# Mutating a nanobody against a DNA methyltransferase

The target is a DNA methyltransferase from the Terrabacteria group, or possibly one domain of it: MNRKTLFNRYLLNLTEVARRGDAREESFYTSLEDLLEQVAQATGRAHVHVTTLPKSTEAGNPDFRLWNGTDSIIGYIEAKNPVQENLDHIETSEQLHRYRWTFPNLILTNFLEFRLYRDGELVDSVLAARPYVLNQLRAAPPLENADKLWDLLERALAESK

The starting nanobody, numbered sequentially rather than by an antibody scheme: QVQLQESGGGLVQAGGSLRLSCAASGRTSSIIKMGWFRQAPGKEREFVAAIDLSDGSTNYADSVKGRFTISRDNAKNTVYLQMNSLKPEDTAVYYCAAVTELGIDKFEYYWGQGTQVTVSS

Structure prediction before any mutation:
Amino acid sequence: MNRKTLFNRYLLNLTEVARRGDAREESFYTSLEDLLEQVAQATGRAHVHVTTLPKSTEAGNPDFRLWNGTDSIIGYIEAKNPVQENLDHIETSEQLHRYRWTFPNLILTNFLEFRLYRDGELVDSVLAARPYVLNQLRAAPPLENADKLWDLLERALAESK
Amino acid sequence: QVQLQESGGGLVQAGGSLRLSCAASGRTSSIIKMGWFRQAPGKEREFVAAIDLSDGSTNYADSVKGRFTISRDNAKNTVYLQMNSLKPEDTAVYYCAAVTELGIDKFEYYWGQGTQVTVSS
């Protein structure tokens, strides 16, 4: 499957979830897991696993763990509901400061924009599609920046061992 | 449980220096990183500096790089923040922070009570 077809399917899946009318942040998790697993397979990283972490009553865990399949954690992902269209506010929150401090490889996303942090520093950011189209129009937003998104995700899935 | 106690805050003139200390007690063996956050009035608590307790590597916020140094006393589970070339915008309550890993994907955060740093012009 080529990268544009994969990303367009991802955006369609998000749109189907959004059209339910009762979607929560967690309602979109499966779409993101599927996307990441397919990028991992397509880039020769079929050993990489994406695990949804349980919600905690304490603010101590991101939403996903990236595992190399053998002996180490590659990184973590914090996901926000797509209605959180302005990730700049999230990026400066106490929660994100803690996560950037704690985790050497972290993604922040609202399923449409992706920000990659390494050792607390923002190293890449990609808007894959406009949240307004998904949230306000309940329609599949046009894909943007497919090659940059692919590069960001491949970098995020890359092992450092 | 982990308890954190800060000390060393105070009033200092711009261009001056302060050294903050944070002593960890309780179940300190599960601490993986310690660090400092600060909170100015009307703002969220922001990251300042951290040190990884396994390998000693350090990270700093851009706003303090080159001026602040975090270090550790290996004998006592104490971390220090040396703050040089202080500016009025460094005025804040400084909080010591620790993160523990109690199992795979089980992270908990602990905070001290805070110590006031005031930098006058």

All structures and binding outcomes here are in silico predictions from a model of the interface, not measurements.

Trial 1. D105W replaces a CDR3 aspartate with a bulky aromatic residue. In the starting design, which serves as the first parent, D105 lies against target L53 and R65, forms a salt bridge with R65, and hydrogen-bonds to Y76 and, through its backbone, to N61. The variant ranks worse and is set aside. Tryptophan keeps the backbone bond and the packing against R65, but loses the other contacts, while binder Y109 loses contact with target G60. Extra bulk probably cannot replace the carboxylate's polar interactions.

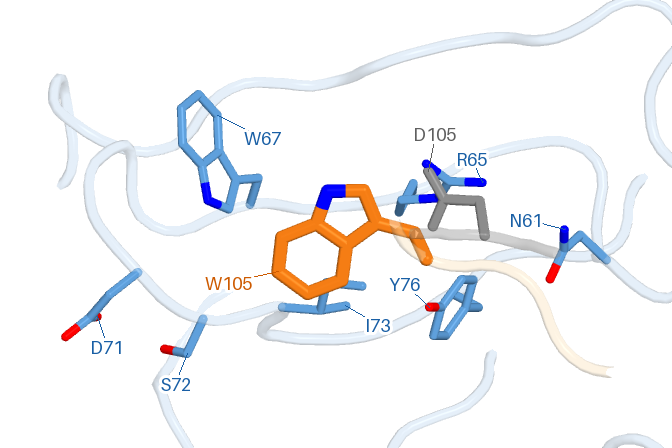
D105W near target N61, R65 and Y76, with the old side chain in gray, the new one in orange and target residues in blue. In every panel, a dashed line is a polar contact in that particular model; only those that persist from model to model count as bonds in the text.

Trial 2. A50Y/Y109S enlarges a CDR2 alanine that touches target W101 and shrinks a CDR3 tyrosine that contacts target G60, R98 and W101 and hydrogen-bonds to T102. The calculation strongly disfavors the pair and finds no reliable binding pose. Crowding at W101 and loss of the Y109 ring are both plausible causes, but this trial cannot separate them.

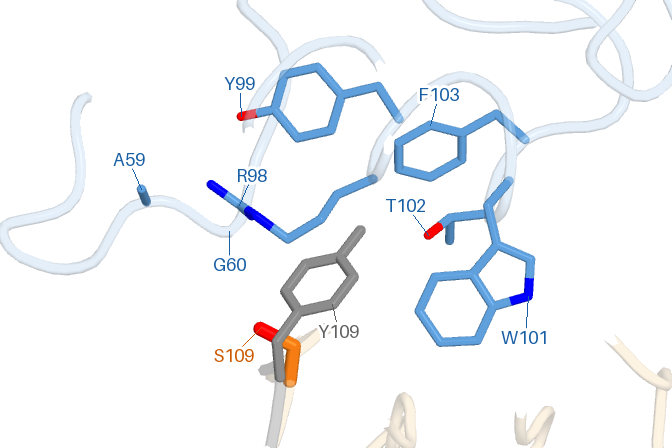
Y109S, overlaid on the parent's pose, near target G60, R98, W101 and T102.

Trial 3. I104W puts an indole ring in place of a CDR3 isoleucine that only grazes target R65. The mutation is predicted to be beneficial, and the variant becomes the parent. W104 rests against target R65, W67, D71, S72 and I73. The broad ring apparently covers a patch of strand and loop that isoleucine cannot reach.

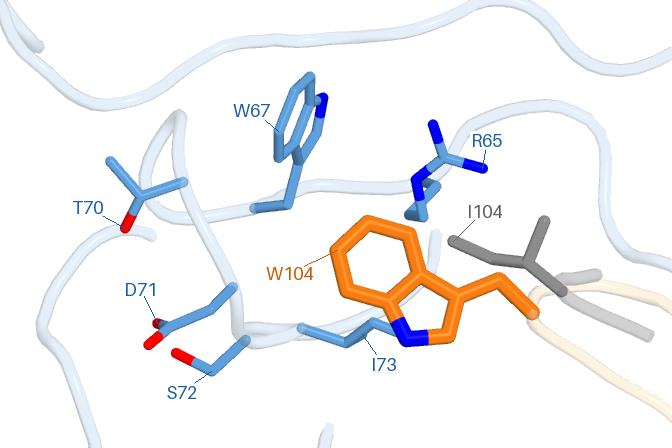
I104W beside target R65, W67, D71, S72 and I73.

Trial 4. F107M exchanges a CDR3 phenylalanine, nestled against target Y76, T102 and F103, for a flexible hydrophobic chain. It ranks far worse than the parent, and the model cannot place the nanobody with confidence. A flat, rigid ring probably fits these largely aromatic neighbors in a way that methionine does not.

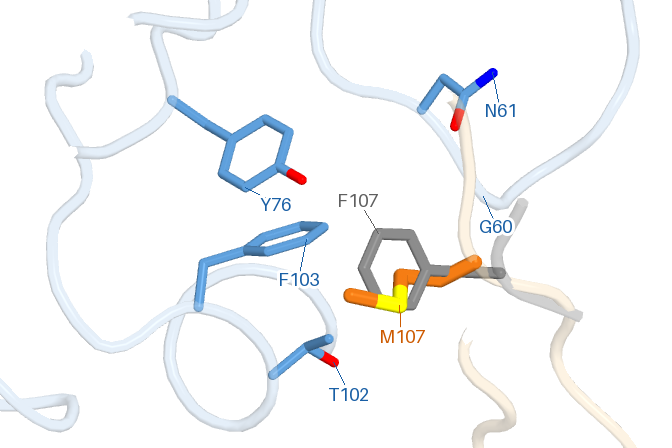
F107M near target Y76, T102 and F103.

Trial 5. W104L substitutes leucine for the tryptophan spanning target R65, W67 and the D71–I73 loop. By the model, this variant is less likely to bind, so W104 stays. Leucine contacts only R65, which suggests that the position needs reach and surface area as well as hydrophobicity.

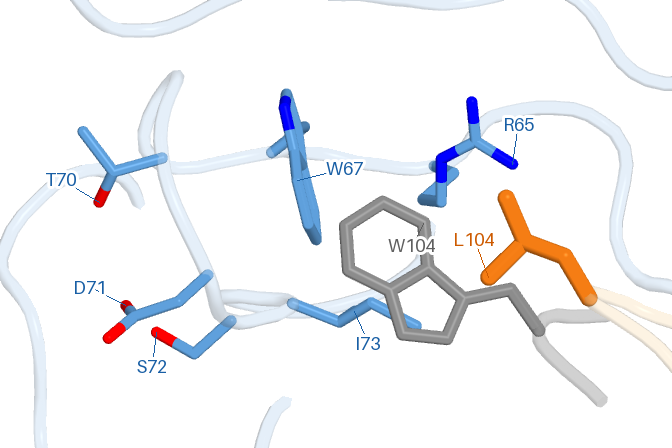
W104L beside target R65, W67, D71, S72 and I73.

Trial 6. M34L/I51T changes a CDR1 methionine that just brushes target W101 and a CDR2 isoleucine with no consistent target contact. The calculation favors the pair, and both mutations pass into the parent. L34 remains at the edge of W101, and T51 still has no steady partner. Elsewhere, binder R45 gains a salt bridge with target E94, although binder E44 also comes near that like charge. A subtle shift in how the framework sits may be responsible, but the mutated residues' own contacts do not explain the gain, and neither can be credited alone.

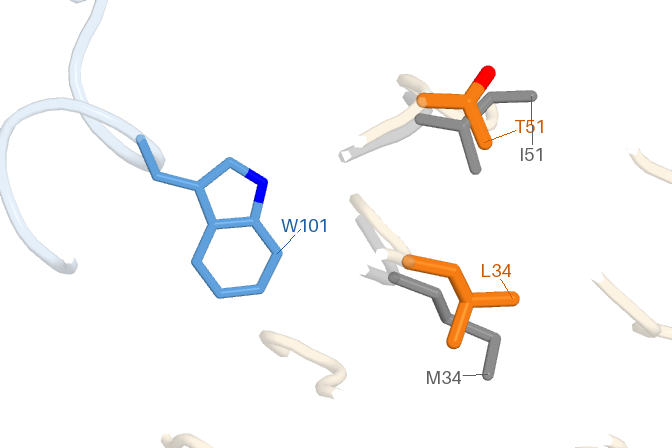
M34L/I51T with target W101.

Trial 7. W104V/E108K shortens the tryptophan covering target R65, W67 and D71–I73, and reverses the charge of a CDR3 glutamate in marginal contact with target A59. The combination ranks worse and is dropped. K108 forms a salt bridge with target E58, while V104 hardly reaches R65. Given the leucine result, lost packing at 104 probably outweighs any benefit from the new charge pair, though E108K is not tested alone.

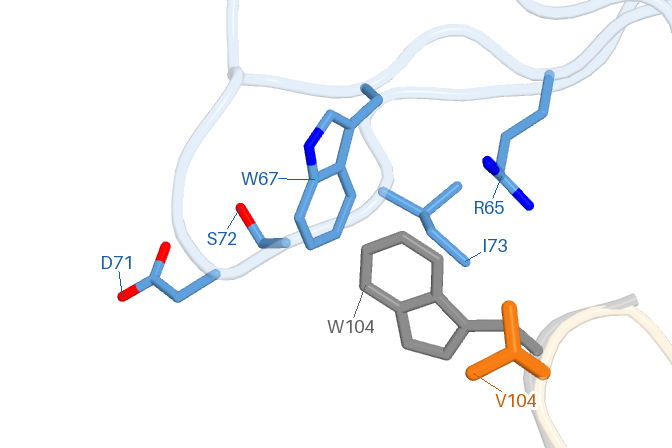
W104V near target R65, W67, D71, S72 and I73.

Trial 8. F107M is tried on the parent that now carries M34L/I51T, where the phenylalanine still meets target Y76, T102 and F103. The mutation is predicted to be strongly deleterious, again leaving no dependable pose. The same result in two backgrounds strengthens the case for a ring here.

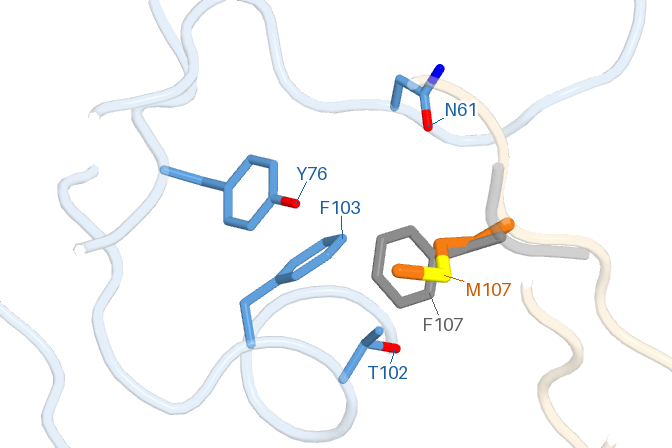
F107M with target N61, Y76, T102 and F103.

Trial 9. G35P introduces proline at a CDR1 glycine that lightly touches target W101. The variant ranks far worse, and no convincing complex emerges. So faint a contact explains little. Proline restricts the backbone and removes an amide hydrogen, so it may distort the nanobody near the residues that hold W101.

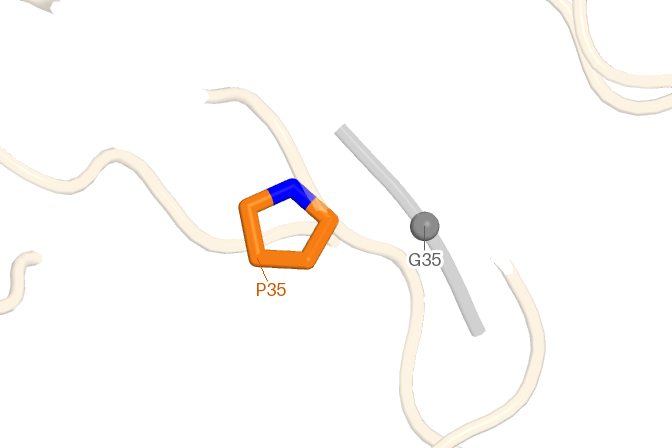
G35P, with no target residue close enough to be drawn.

Trial 10. D105L places a nonpolar residue of similar shape at the aspartate that touches target L53, pairs with R65 and hydrogen-bonds to N61 and Y76. The model finds binding much less likely and settles on no clear pose. Leucine's side chain can form neither a salt bridge nor a hydrogen bond, which probably accounts for the loss.

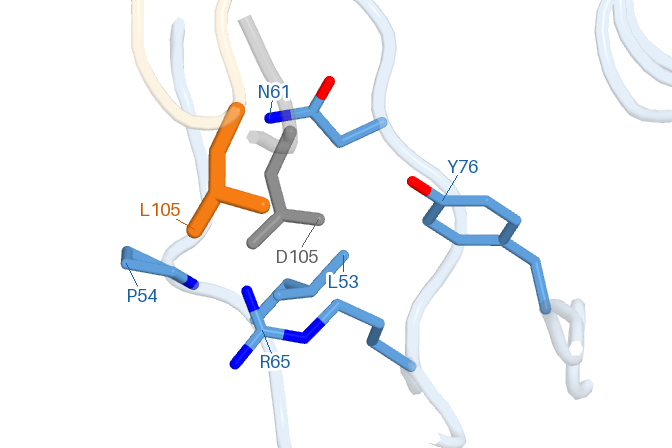
D105L among target L53, N61, R65 and Y76.

Trial 11. K33R keeps the positive charge of a CDR1 lysine that lies against target W101 and hydrogen-bonds to its backbone. It is strongly disfavored by the calculation. Arginine makes the same local contacts, so these do not explain the result. Farther away, binder R45 loses its packing and salt bridge with target E94, and binder E44 also moves away from E94. The larger side chain may alter how the whole nanobody sits.

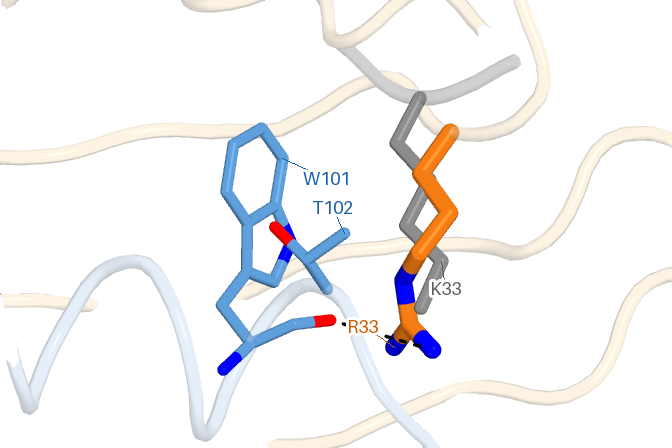
K33R beside target W101 and T102.

Trial 12. D105E adds one methylene to the aspartate that engages target L53, N61, R65 and Y76. The variant ranks far worse. Glutamate retains the L53 contact and the R65 salt bridge, but loses the packing against R65 and the hydrogen bonds to N61 and Y76. Charge alone seems insufficient, and aspartate's shorter length probably lets all these interactions form at once.

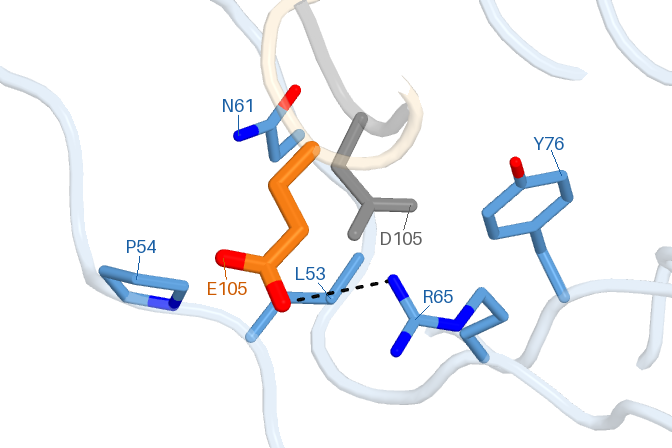
D105E among target L53, N61, R65 and Y76.

Trial 13. D105T/Y109F removes the carboxylate that meets target R65 and Y76, along with the hydroxyl of a tyrosine that hydrogen-bonds to target T102 and rests on R98 and W101. Together they are predicted to be highly deleterious, and the binding pose becomes uncertain. Other substitutions at 105 are harmful by themselves, so the cost of Y109F cannot be judged from this pair.

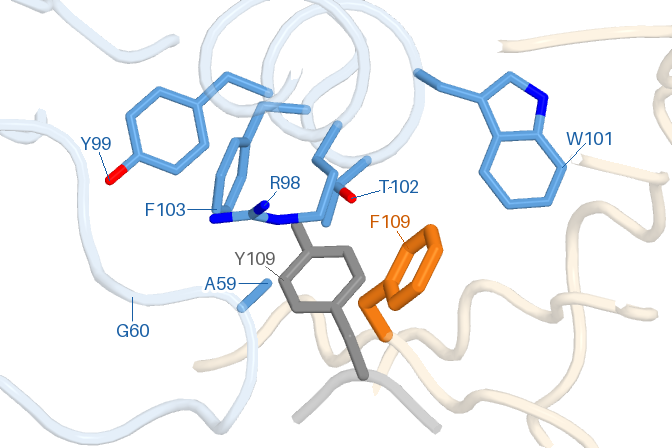
Y109F near target R98, W101 and T102.

Trial 14. K33L puts a branched, uncharged side chain in place of the lysine that contacts target W101 and bonds to its backbone. By the model, the variant is far less likely to bind, with no trustworthy pose to inspect. Leucine is shorter and lacks the amino group, and either difference could matter.

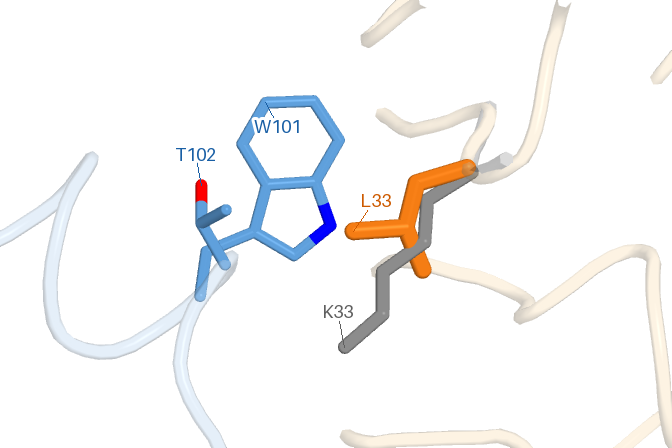
K33L, overlaid on the parent's pose, beside target W101 and T102.

Trial 15. K33Y offers a ring and a hydroxyl where the same lysine meets target W101. This variant ranks far worse and cannot be placed reliably. With arginine, leucine and tyrosine all disfavored, the site appears to prefer lysine's combination of a slender, flexible chain and a compact charged tip.

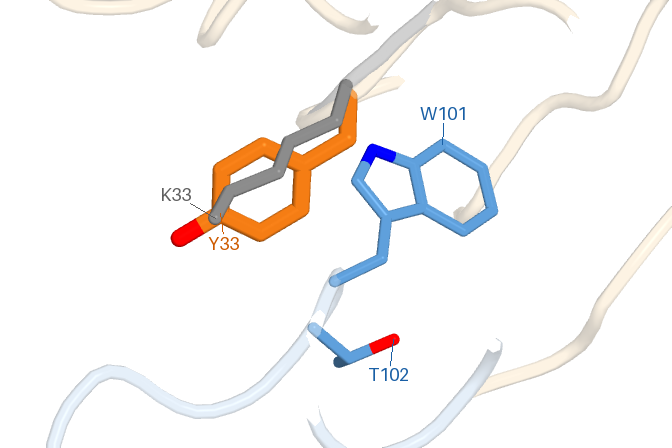
K33Y, overlaid on the parent's pose, beside target W101 and T102.

Trial 16. A50G removes the CDR2 methyl group that sits against target W101. The variant ranks better and becomes the parent. G50 only skims W101, binder K33 gains contact with target T102, and binder Y109 no longer rests on W101. Extra room or backbone freedom may let the surfaces settle together differently, although the contacts alone do not clearly explain the gain.

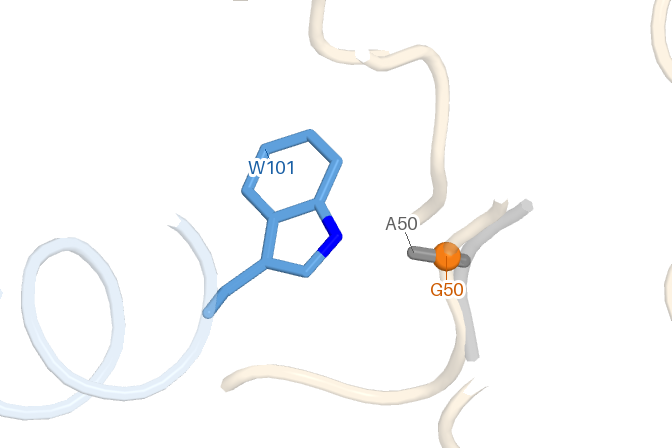
A50G beside target W101.

Trial 17. K106R/Y109R places arginines at two CDR3 positions: a lysine that scarcely contacts target N61, and the tyrosine that lies against target G60 and R98 and hydrogen-bonds to T102. The calculation heavily disfavors the pair and yields no well-defined complex, so the parent stands. Replacing the ring with a positive charge beside target R98 is a plausible cause, but K106R may also contribute.

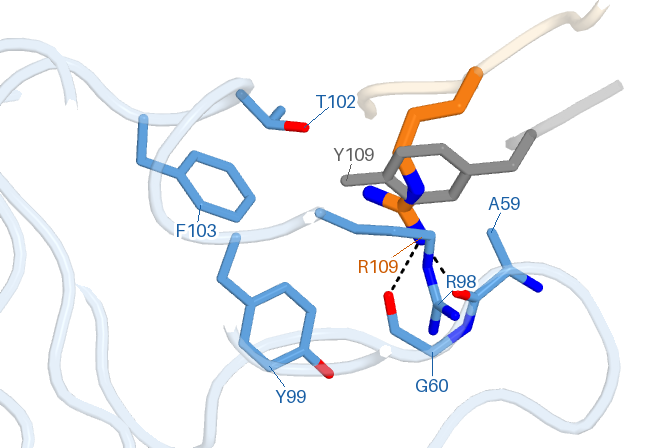
Y109R near target G60, R98 and T102.

The best design comes from trial 16, carries M34L/A50G/I51T/I104W and ranks far better than the start, with a confidently predicted interface. Its sequence is: QVQLQESGGGLVQAGGSLRLSCAASGRTSSIIKLGWFRQAPGKEREFVAGTDLSDGSTNYADSVKGRFTISRDNAKNTVYLQMNSLKPEDTAVYYCAAVTELGWDKFEYYWGQGTQVTVSS

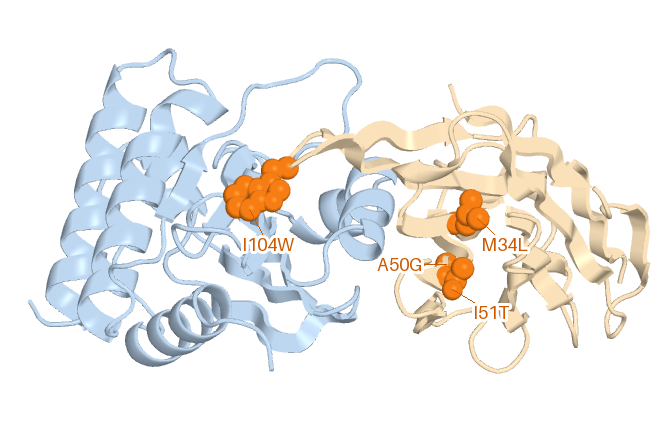
The final complex, with the target in pale blue, the binder in pale orange and the side chains that differ from the start as orange spheres.

Against this target, the predictions favor a binder that wraps the helical residues around W101 and extends CDR3 across the surface near R65 and Y76. Binder K33, F37, F47, A97 and V99 surround target W101, while binder F37, Y109 and W111 cover target R98. Binder R45 and K65 add salt bridges to target E94 and E121, respectively. Many of these roles rest on the modelled structure alone, since the framework positions are never mutated.

In CDR3, the calculation prefers a broad tryptophan at 104 to reach target W67 and D71–I73, a short aspartate at 105 for target R65 and Y76, and phenylalanine at 107 against target Y76 and F103. Tyrosine is the safer choice at 109, although it is changed only in paired mutations. Near target W101, the model favors lysine at 33 and glycine at 50, with L34 and T51 supported only as a pair. It disfavors smaller aliphatic residues at 104, methionine at 107, proline at 35, and even the charge-preserving swaps K33R and D105E.